# Side-chain swaps in a minibinder against a probable Fe(2+)-trafficking protein

The target is a probable Fe(2+)-trafficking protein from Gammaproteobacteria.

Target sequence: MSKIFCKKYQTELDALNIAPVPGEKGQYIKDNYSAKAWSDWLDLQTMLINENQLDLSNKENRKWLNDQMEKYLNNSDYQKPSGYIPQ

Starting binder: NRIKIILRRYGEELKEILSAAKDKDEKIRKISAIERELRSILSDNKELANKAQNVFLVMLNYIDEPDDDNDKDLKEALKMFEDIVDEFDDDD

In silico complex, binder last:
């Protein structure tokens, strides 16, 4: 398991084995964020979808989720679900 | 393994929707319905459910805003779903 300097957690952590999404975006995430950062985002994303009852067929909801992802990965102000405990 | 068979059947249904459905809105509606069903089916496997949900979000976004290599990227997303199904280890 290789290590990578994770831009979110600002420390060396285990790298992703494979790009988490296709294309250049997936490669960027794989190159700059740890497996932990991505796993934690997926947990947060599911909580956001459930708490806000987001209809994923709605393009605006998907754009909002992508914005939350960018803010989360960059440690900016993102919406936190009730009971969420940041790692 | 009944859950794996169900998941593989959804994988084939996704392929049919992407190739056969006539317009973007129909593709989005059908794929979103599968995503909702999978939330229920995978409720006891949070990690797998999270990964599958991400793949559906990726597919839906490519359908709404196709890129230059859209066919390739959609095929990669389908492959990601198939890989997630293969990782499912319920009652092996």
């Amino acid at each position: 398991m290789s290590k990578i300097f994770c831009k979110k957690y600002q420390t060396e952590l285990d790298a992703l084995n494979i790009a988490p999404v296709p294309g250049e975006k997936g490669q960027y995430i794989k190159d700059n964020y740890s497996a932990k950062a991505w796993s934690d985002w997926l947990d947060l994303q599911t909580m956001l979808i459930n708490e806000n009852q987001l209809d994923l067929s709605n393009k605006e909801n998907r754009k909002w989720l992508n914005d939350q992802m960018e803010k989360y990965l960059n440690n900016s102000d993102y919406q936190k679900p009730s009971g969420y405990i940041p790692q | 393994n009944r859950i794996k068979i169900i998941l593989r059947r959804y994988g084939e249904e996704l392929k049919e929707i992407l190739s056969a459905a006539k317009d973007k809105d129909e593709k989005i509606r059908k794929i979103s319905a599968i995503e909702r069903e999978l939330r229920s089916i995978l409720s006891d496997n949070k990690e797998l459910a999270n990964k599958a949900q991400n793949v559906f979000l990726v597919m839906l976004n490519y359908i709404d805003e196709p890129d230059d290599d859209n066919d390739k990227d959609l095929k990669e997303a389908l492959k990601m779903f198939e890989d997630i199904v293969d990782e499912f280890d319920d009652d092996d």

Every structure and outcome here comes from computational prediction, not from measurement.

## Trial 1: L60E

Problem: How does L60E change the starting binder's predicted binding?

Solution: It erodes predicted binding severely. In binder helix 3, L60 rests against target L56 and R62, whereas glutamate touches only R62. Binder Q53 also loses its hydrogen bond to target T46. A charge probably suits this partly nonpolar spot poorly. The starting binder remains the reference, the best design so far.

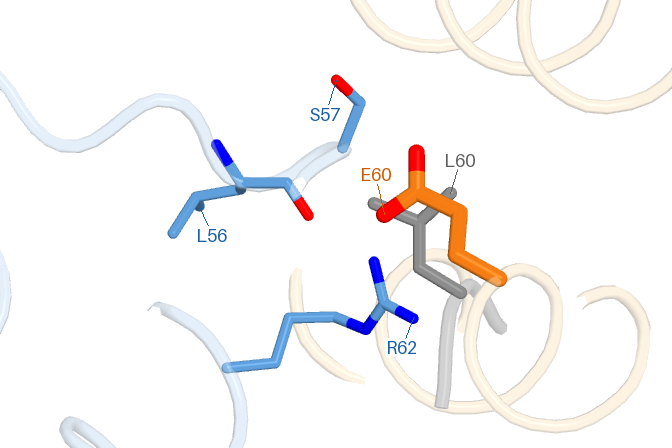
L60E beside target L56, S57 and R62, with the old side chain gray, the new one orange and target residues blue. These views use one predicted model apiece and draw its polar contacts as dashes; the discussion ignores those that don't recur across predictions.

## Trial 2: K46N

Problem: Is the K46N variant's modelled binding stronger or weaker?

Solution: Neither; it is modelled as about equal. Binder K46, in helix 3, only grazes target D43, and asparagine makes no lasting contact, so there seems little to lose. The reference stays.

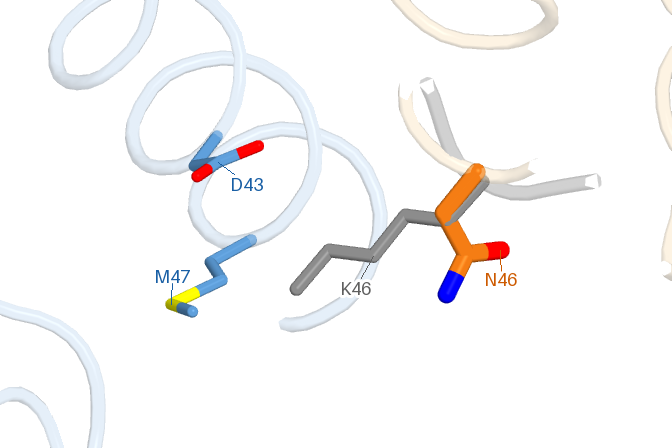
K46N with target D43 and M47.

## Trial 3: D73L

Problem: Would D73L be expected to disrupt binding?

Solution: No, it enhances predicted binding. In binder helix 4, aspartate hardly reaches target P22, while leucine settles against it. Covering the nonpolar proline ring plausibly outweighs the contacts lost by binder V58 and E65. D73L joins the reference.

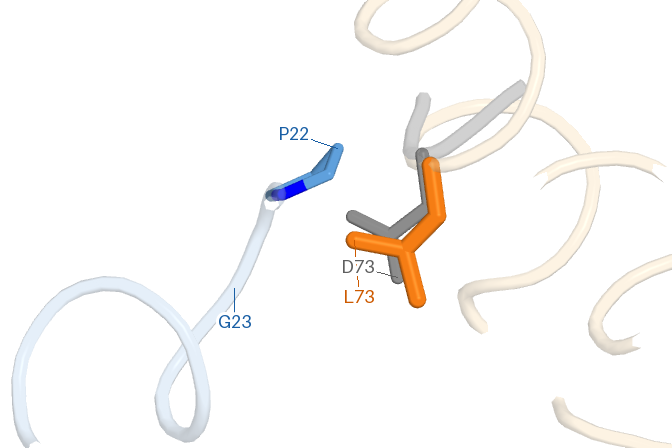
D73L with target P22 and G23.

## Trial 4: R39K, N50Q, L57F and L60R

Problem: Are R39K, N50Q, L57F and L60R together likely to harm predicted binding?

Solution: Yes, they are predicted to be harmful. Binder K39 loses arginine's hydrogen bond to the target L54 backbone, and binder Q50 loses one to target T46. Binder F57 and R60 both give up target L56, though they find other partners. Less packing on that leucine may matter, but no swap can be blamed alone. The reference stays.

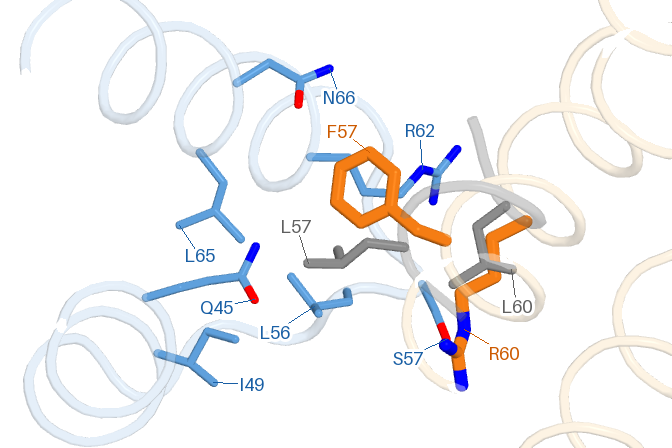
L57F and L60R with target Q45, L56, S57, R62, L65 and N66.

## Trial 5: E35R and N61D

Problem: Is the variant with E35R and N61D predicted to bind more strongly?

Solution: No, it is predicted to bind far more weakly. Binder position 35 still touches target L56, and binder D61 trades a hydrogen bond to target R62 for a salt bridge. However, binder helix 2 loses contacts from S32, R36 and R39 to target S57, D55 and L54, respectively, which may explain the drop. The reference stays.

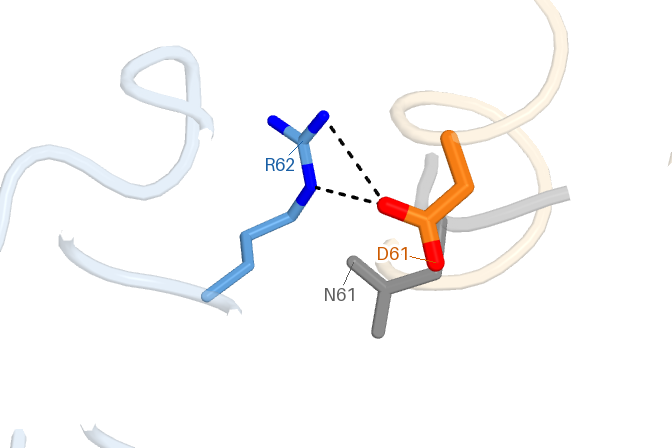
N61D with target R62.

## Trial 6: D64L

Problem: Explain briefly how D64L changes computed binding.

Solution: It erodes computed binding sharply. Binder D64, at the end of helix 3, forms a salt bridge with target R62. Leucine touches that arginine but cannot pair with its charge, suggesting that packing is no substitute here. The reference keeps D64.

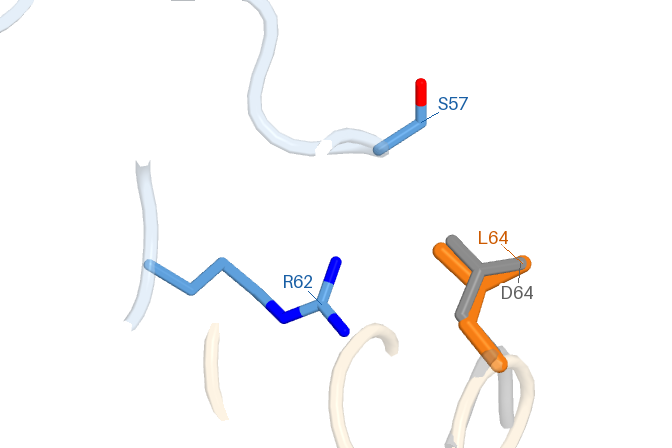
D64L with target S57 and R62, the old binder laid onto the new pose.

## Trial 7: S32D and E35R

Problem: Pick the word for predicted binding with S32D and E35R: stronger or weaker?

Solution: Stronger, in the prediction. Binder position 32 moves its contact from target S57 to L56, which binder R35 also touches. Binder L60 gains a backbone hydrogen bond to target R62, and binder M80 reaches target P20. The new aspartate lies near the like charge of target D55; the arginine one turn away may offset that repulsion. Neither swap is tested alone, and both enter the reference.

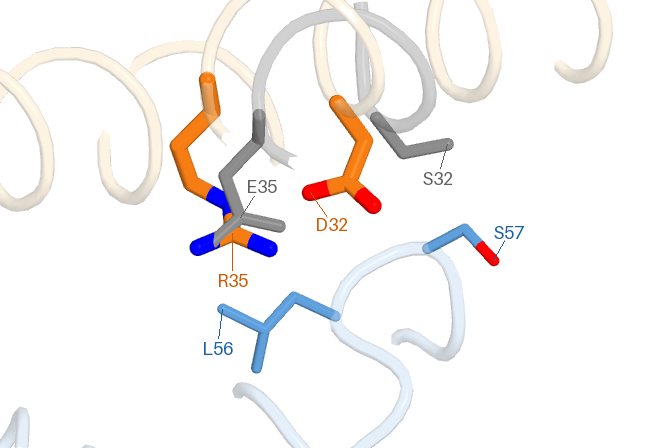
S32D and E35R with target L56 and S57.

## Trial 8: D32Q and L60F

Problem: Would D32Q with L60F disrupt modelled binding?

Solution: Yes, modelled binding is badly disrupted. Binder Q32 replaces the repulsion from target D55 with a hydrogen bond, and binder F60 adds contacts with target L56 and S57. Yet binder L57, V58 and Y62 lose target Q45, V21 and P22, respectively. The bulky ring may displace helix 3, though either swap could be responsible. The reference stays.

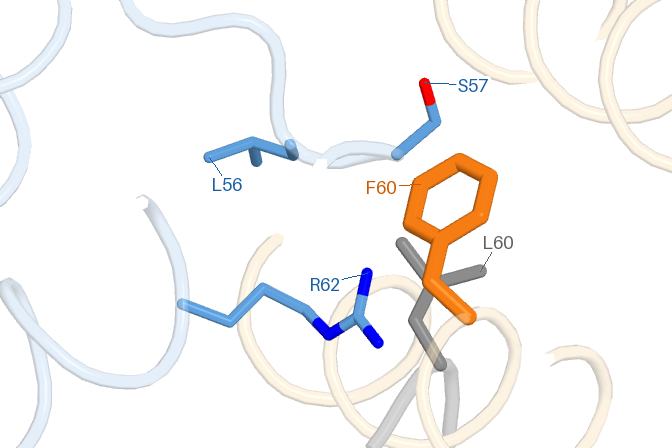
L60F with target L56, S57 and R62.

## Trial 9: D32E and K46R

Problem: Are D32E and K46R expected to harm binding?

Solution: No, the pair is predicted to be neutral. Binder E32 adds a hydrogen bond to the target L56 backbone but remains near target D55, and binder R46 forms a salt bridge with target D43. Meanwhile, binder L57 loses target Q45 and L56, so gains and losses may cancel. The reference stays.

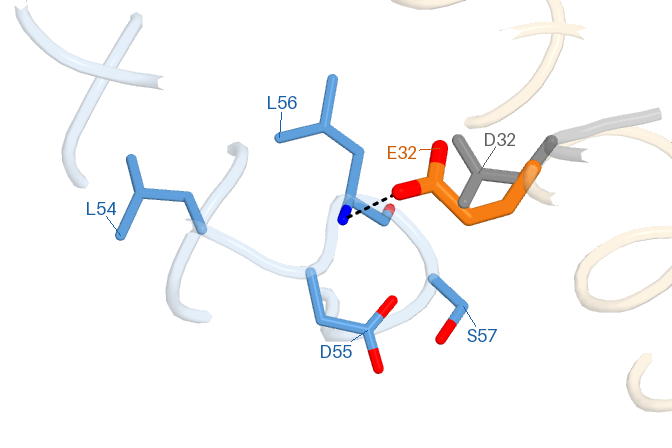
D32E with target L54, D55, L56 and S57.

## Trial 10: D64Y

Problem: Is the D64Y variant predicted to bind more strongly?

Solution: No, its predicted binding is much weaker. Binder D64 touches target K59 and pairs with target R62. The tyrosine variant cannot be placed reliably, so its contacts offer no explanation, although the missing charge is a plausible cause. The reference stays.

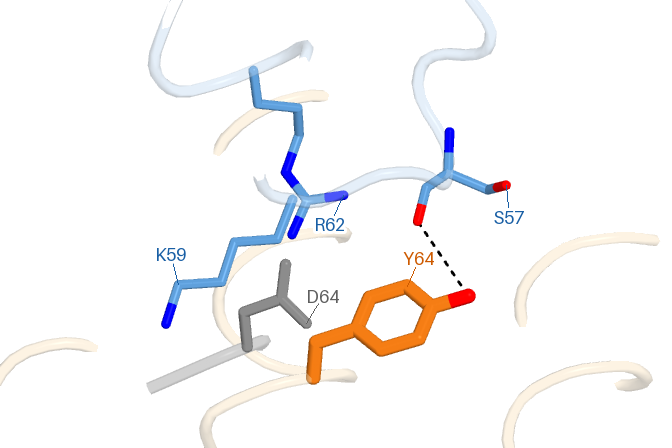
D64Y with target S57, K59 and R62.

## Trial 11: L73V and M80Y

Problem: How do L73V and M80Y change predicted binding?

Solution: They erode predicted binding. Binder V73 still touches target P22, but binder Y80 meets target I18 instead of the P20, V21 and P22 that methionine covers. Binder Y62 also loses target P22. Flexible methionine may follow this loop better, though the smaller valine could contribute too. The reference stays.

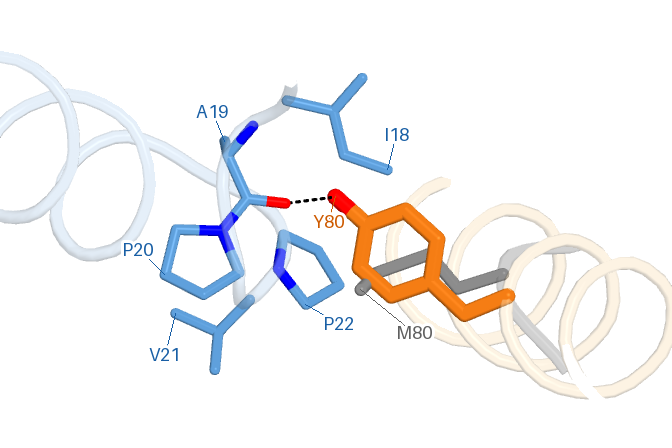
M80Y with the target stretch from I18 to P22.

## Trial 12: D64W

Problem: Is computed binding stronger or weaker with D64W?

Solution: It is computed to be far weaker. Binder W64 keeps the contact with target K59 but forfeits the salt bridge to target R62, and gains elsewhere do not compensate. Leucine, tyrosine and tryptophan all fare poorly here, suggesting a need for aspartate's charge, its small size or both. The reference stays.

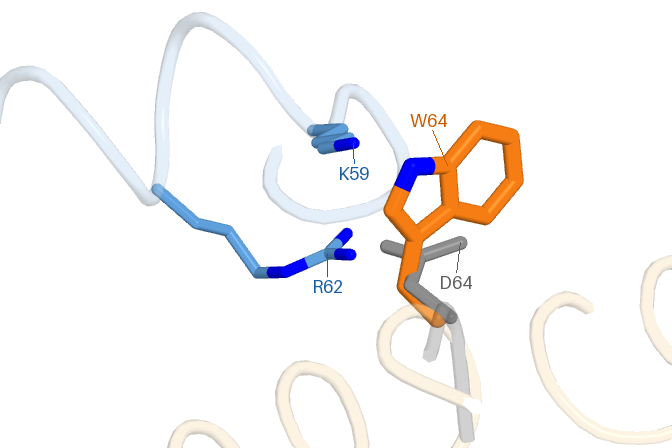
D64W with target K59 and R62.

## Trial 13: K24A, L57I, N61D and D68P

Problem: Would K24A, L57I, N61D and D68P together disrupt predicted binding?

Solution: No, they enhance predicted binding. Binder D61 exchanges a hydrogen bond for a salt bridge to target R62. Binder I57 gives up target Q45 and R62 but keeps target L56, which binder L60 regains. Binder positions 24 and 68 have no lasting target contact before or after.

The added charge pair may help, but N61D also appears in the poor result of trial 5, so context seems to matter and no swap earns sole credit. All four enter the reference.

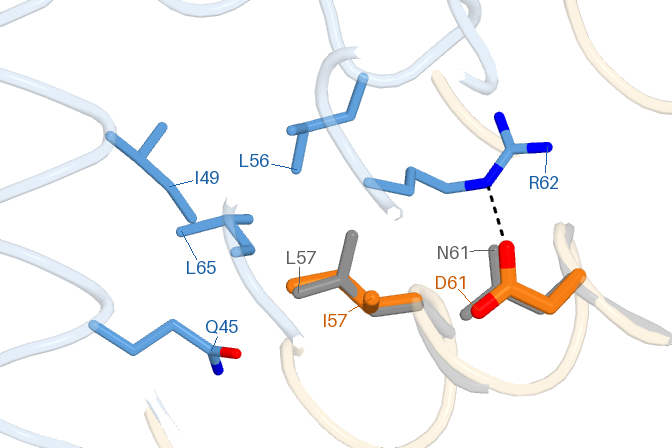
L57I and N61D with target Q45, L56 and R62.

## Trial 14: I57V, Y62W, E76N and M80W

Problem: Are I57V, Y62W, E76N and M80W likely to harm modelled binding?

Solution: Yes, they are modelled as very harmful. Binder W80 retains methionine's contacts, but binder positions 62, 73 and 76 all let go of target P22, and the shorter binder V57 only brushes target Q45 and L56. Thinner packing at both nonpolar patches probably contributes. The reference stays.

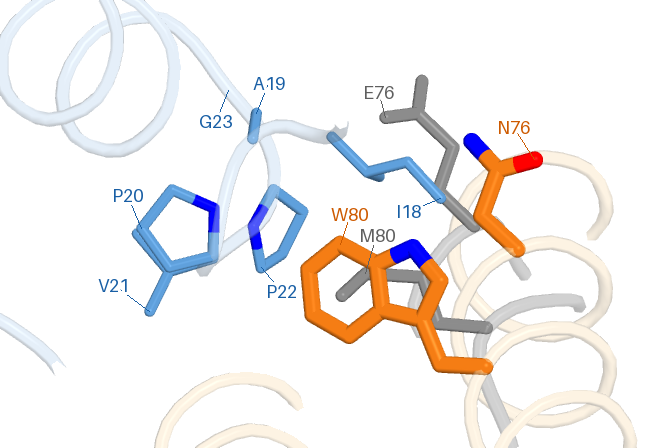
M80W and E76N with target P20, V21 and P22.

## Trial 15: R35I, D61E, E65D and L73V

Problem: Is the variant with R35I, D61E, E65D and L73V predicted to bind more strongly?

Solution: No, it is predicted to bind much more weakly. Binder I35 and V73 keep their contacts with target L56 and P22, but binder E61 and D65 lose the salt bridges to target R62 and K59. Both remain acidic, so reach may matter as well as charge, although the four effects cannot be separated. The reference stays.

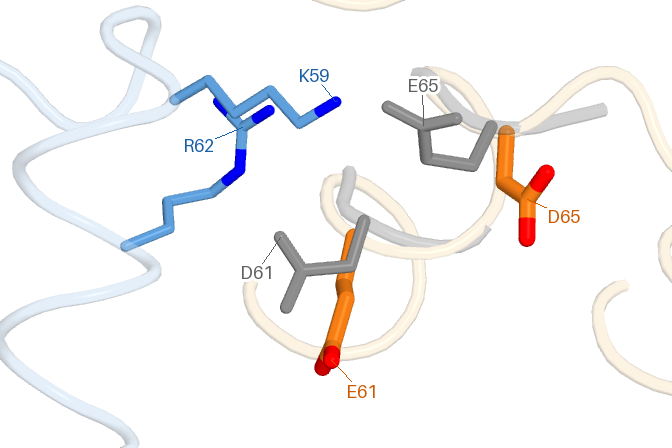
D61E and E65D with target K59 and R62.

## Trial 16: N50H

Problem: Explain briefly how N50H changes expected binding.

Solution: It erodes expected binding. Like asparagine, binder H50 touches target L42 and hydrogen-bonds to target D43 and T46. However, binder K46 loses its salt bridge to target D43, and binder N54 its hydrogen bond to target Q45. The larger ring may unsettle these helix 3 neighbours. The reference stays.

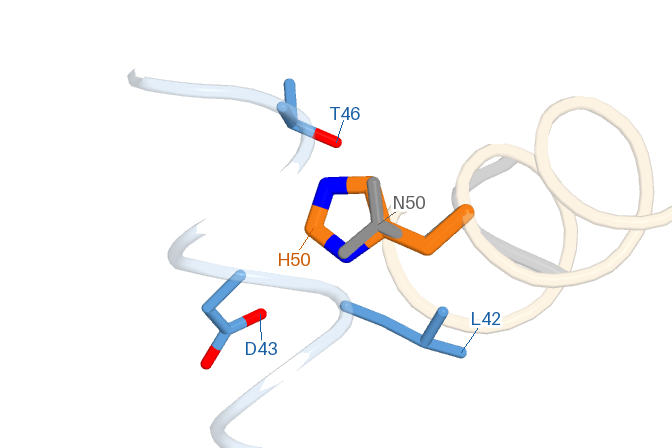
N50H with target L42, D43 and T46.

## Trial 17: N50Y

Problem: Pick the word for the N50Y variant's predicted binding: stronger or weaker?

Solution: Weaker, in the prediction. Binder Y50 lies against target L42, D43 and T46 without asparagine's hydrogen bonds, and binder K46 and N54 lose the same partners as with histidine. Since histidine keeps its own hydrogen bonds and still falls short, bulk is the likelier shared cause. The reference stays.

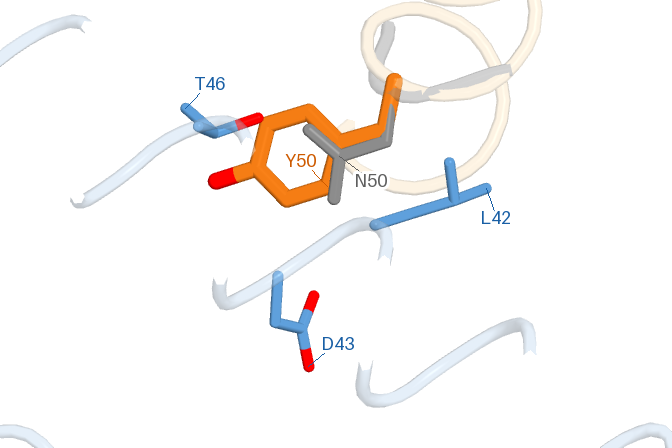
N50Y with target L42, D43 and T46.

## The design with S32D, E35R, D73L, K24A, L57I, N61D and D68P

The best design is the reference from trial 13, which also carries the swaps of trials 3 and 7. It is predicted to bind far better than the start, and its interface is modelled with confidence.

Final binder: NRIKIILRRYGEELKEILSAAKDADEKIRKIDAIRRELRSILSDNKELANKAQNVFIVMLDYIDEPDPDNDKLLKEALKMFEDIVDEFDDDD

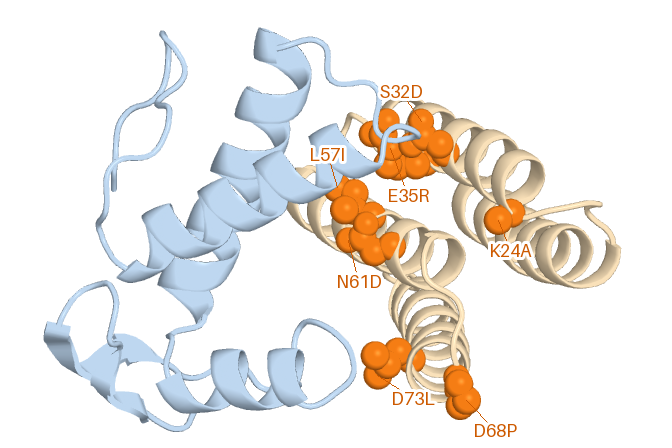
The whole final complex, with the target pale blue, the binder pale orange and side chains that differ from the start as orange spheres.

## What this target wants from a binder

The predictions favor acidic side chains facing target R62 and K59: binder D61 and D64 pair with the arginine, and binder E65 with the lysine. The evidence is clearest for D64, which is swapped on its own.

They also favor nonpolar cover on two patches. The target loop from P20 to P22 takes binder L73 and M80, supported by V58, Y62 and E76. Target L56 takes the binder's aliphatic I57 and L60, along with D32 and R35, which help as a pair. On the target helix bearing D43, Q45 and T46, the predictions favor a compact asparagine at binder position 50, within a polar network that includes binder K46, Q53 and N54.

They argue against large uncharged residues at binder position 64, glutamate at 60 and rings at 50. Less certainly, because the swaps come in groups, they disfavor aromatics at binder positions 57, 60 and 80, and changes in the length of the acids at 61 and 65.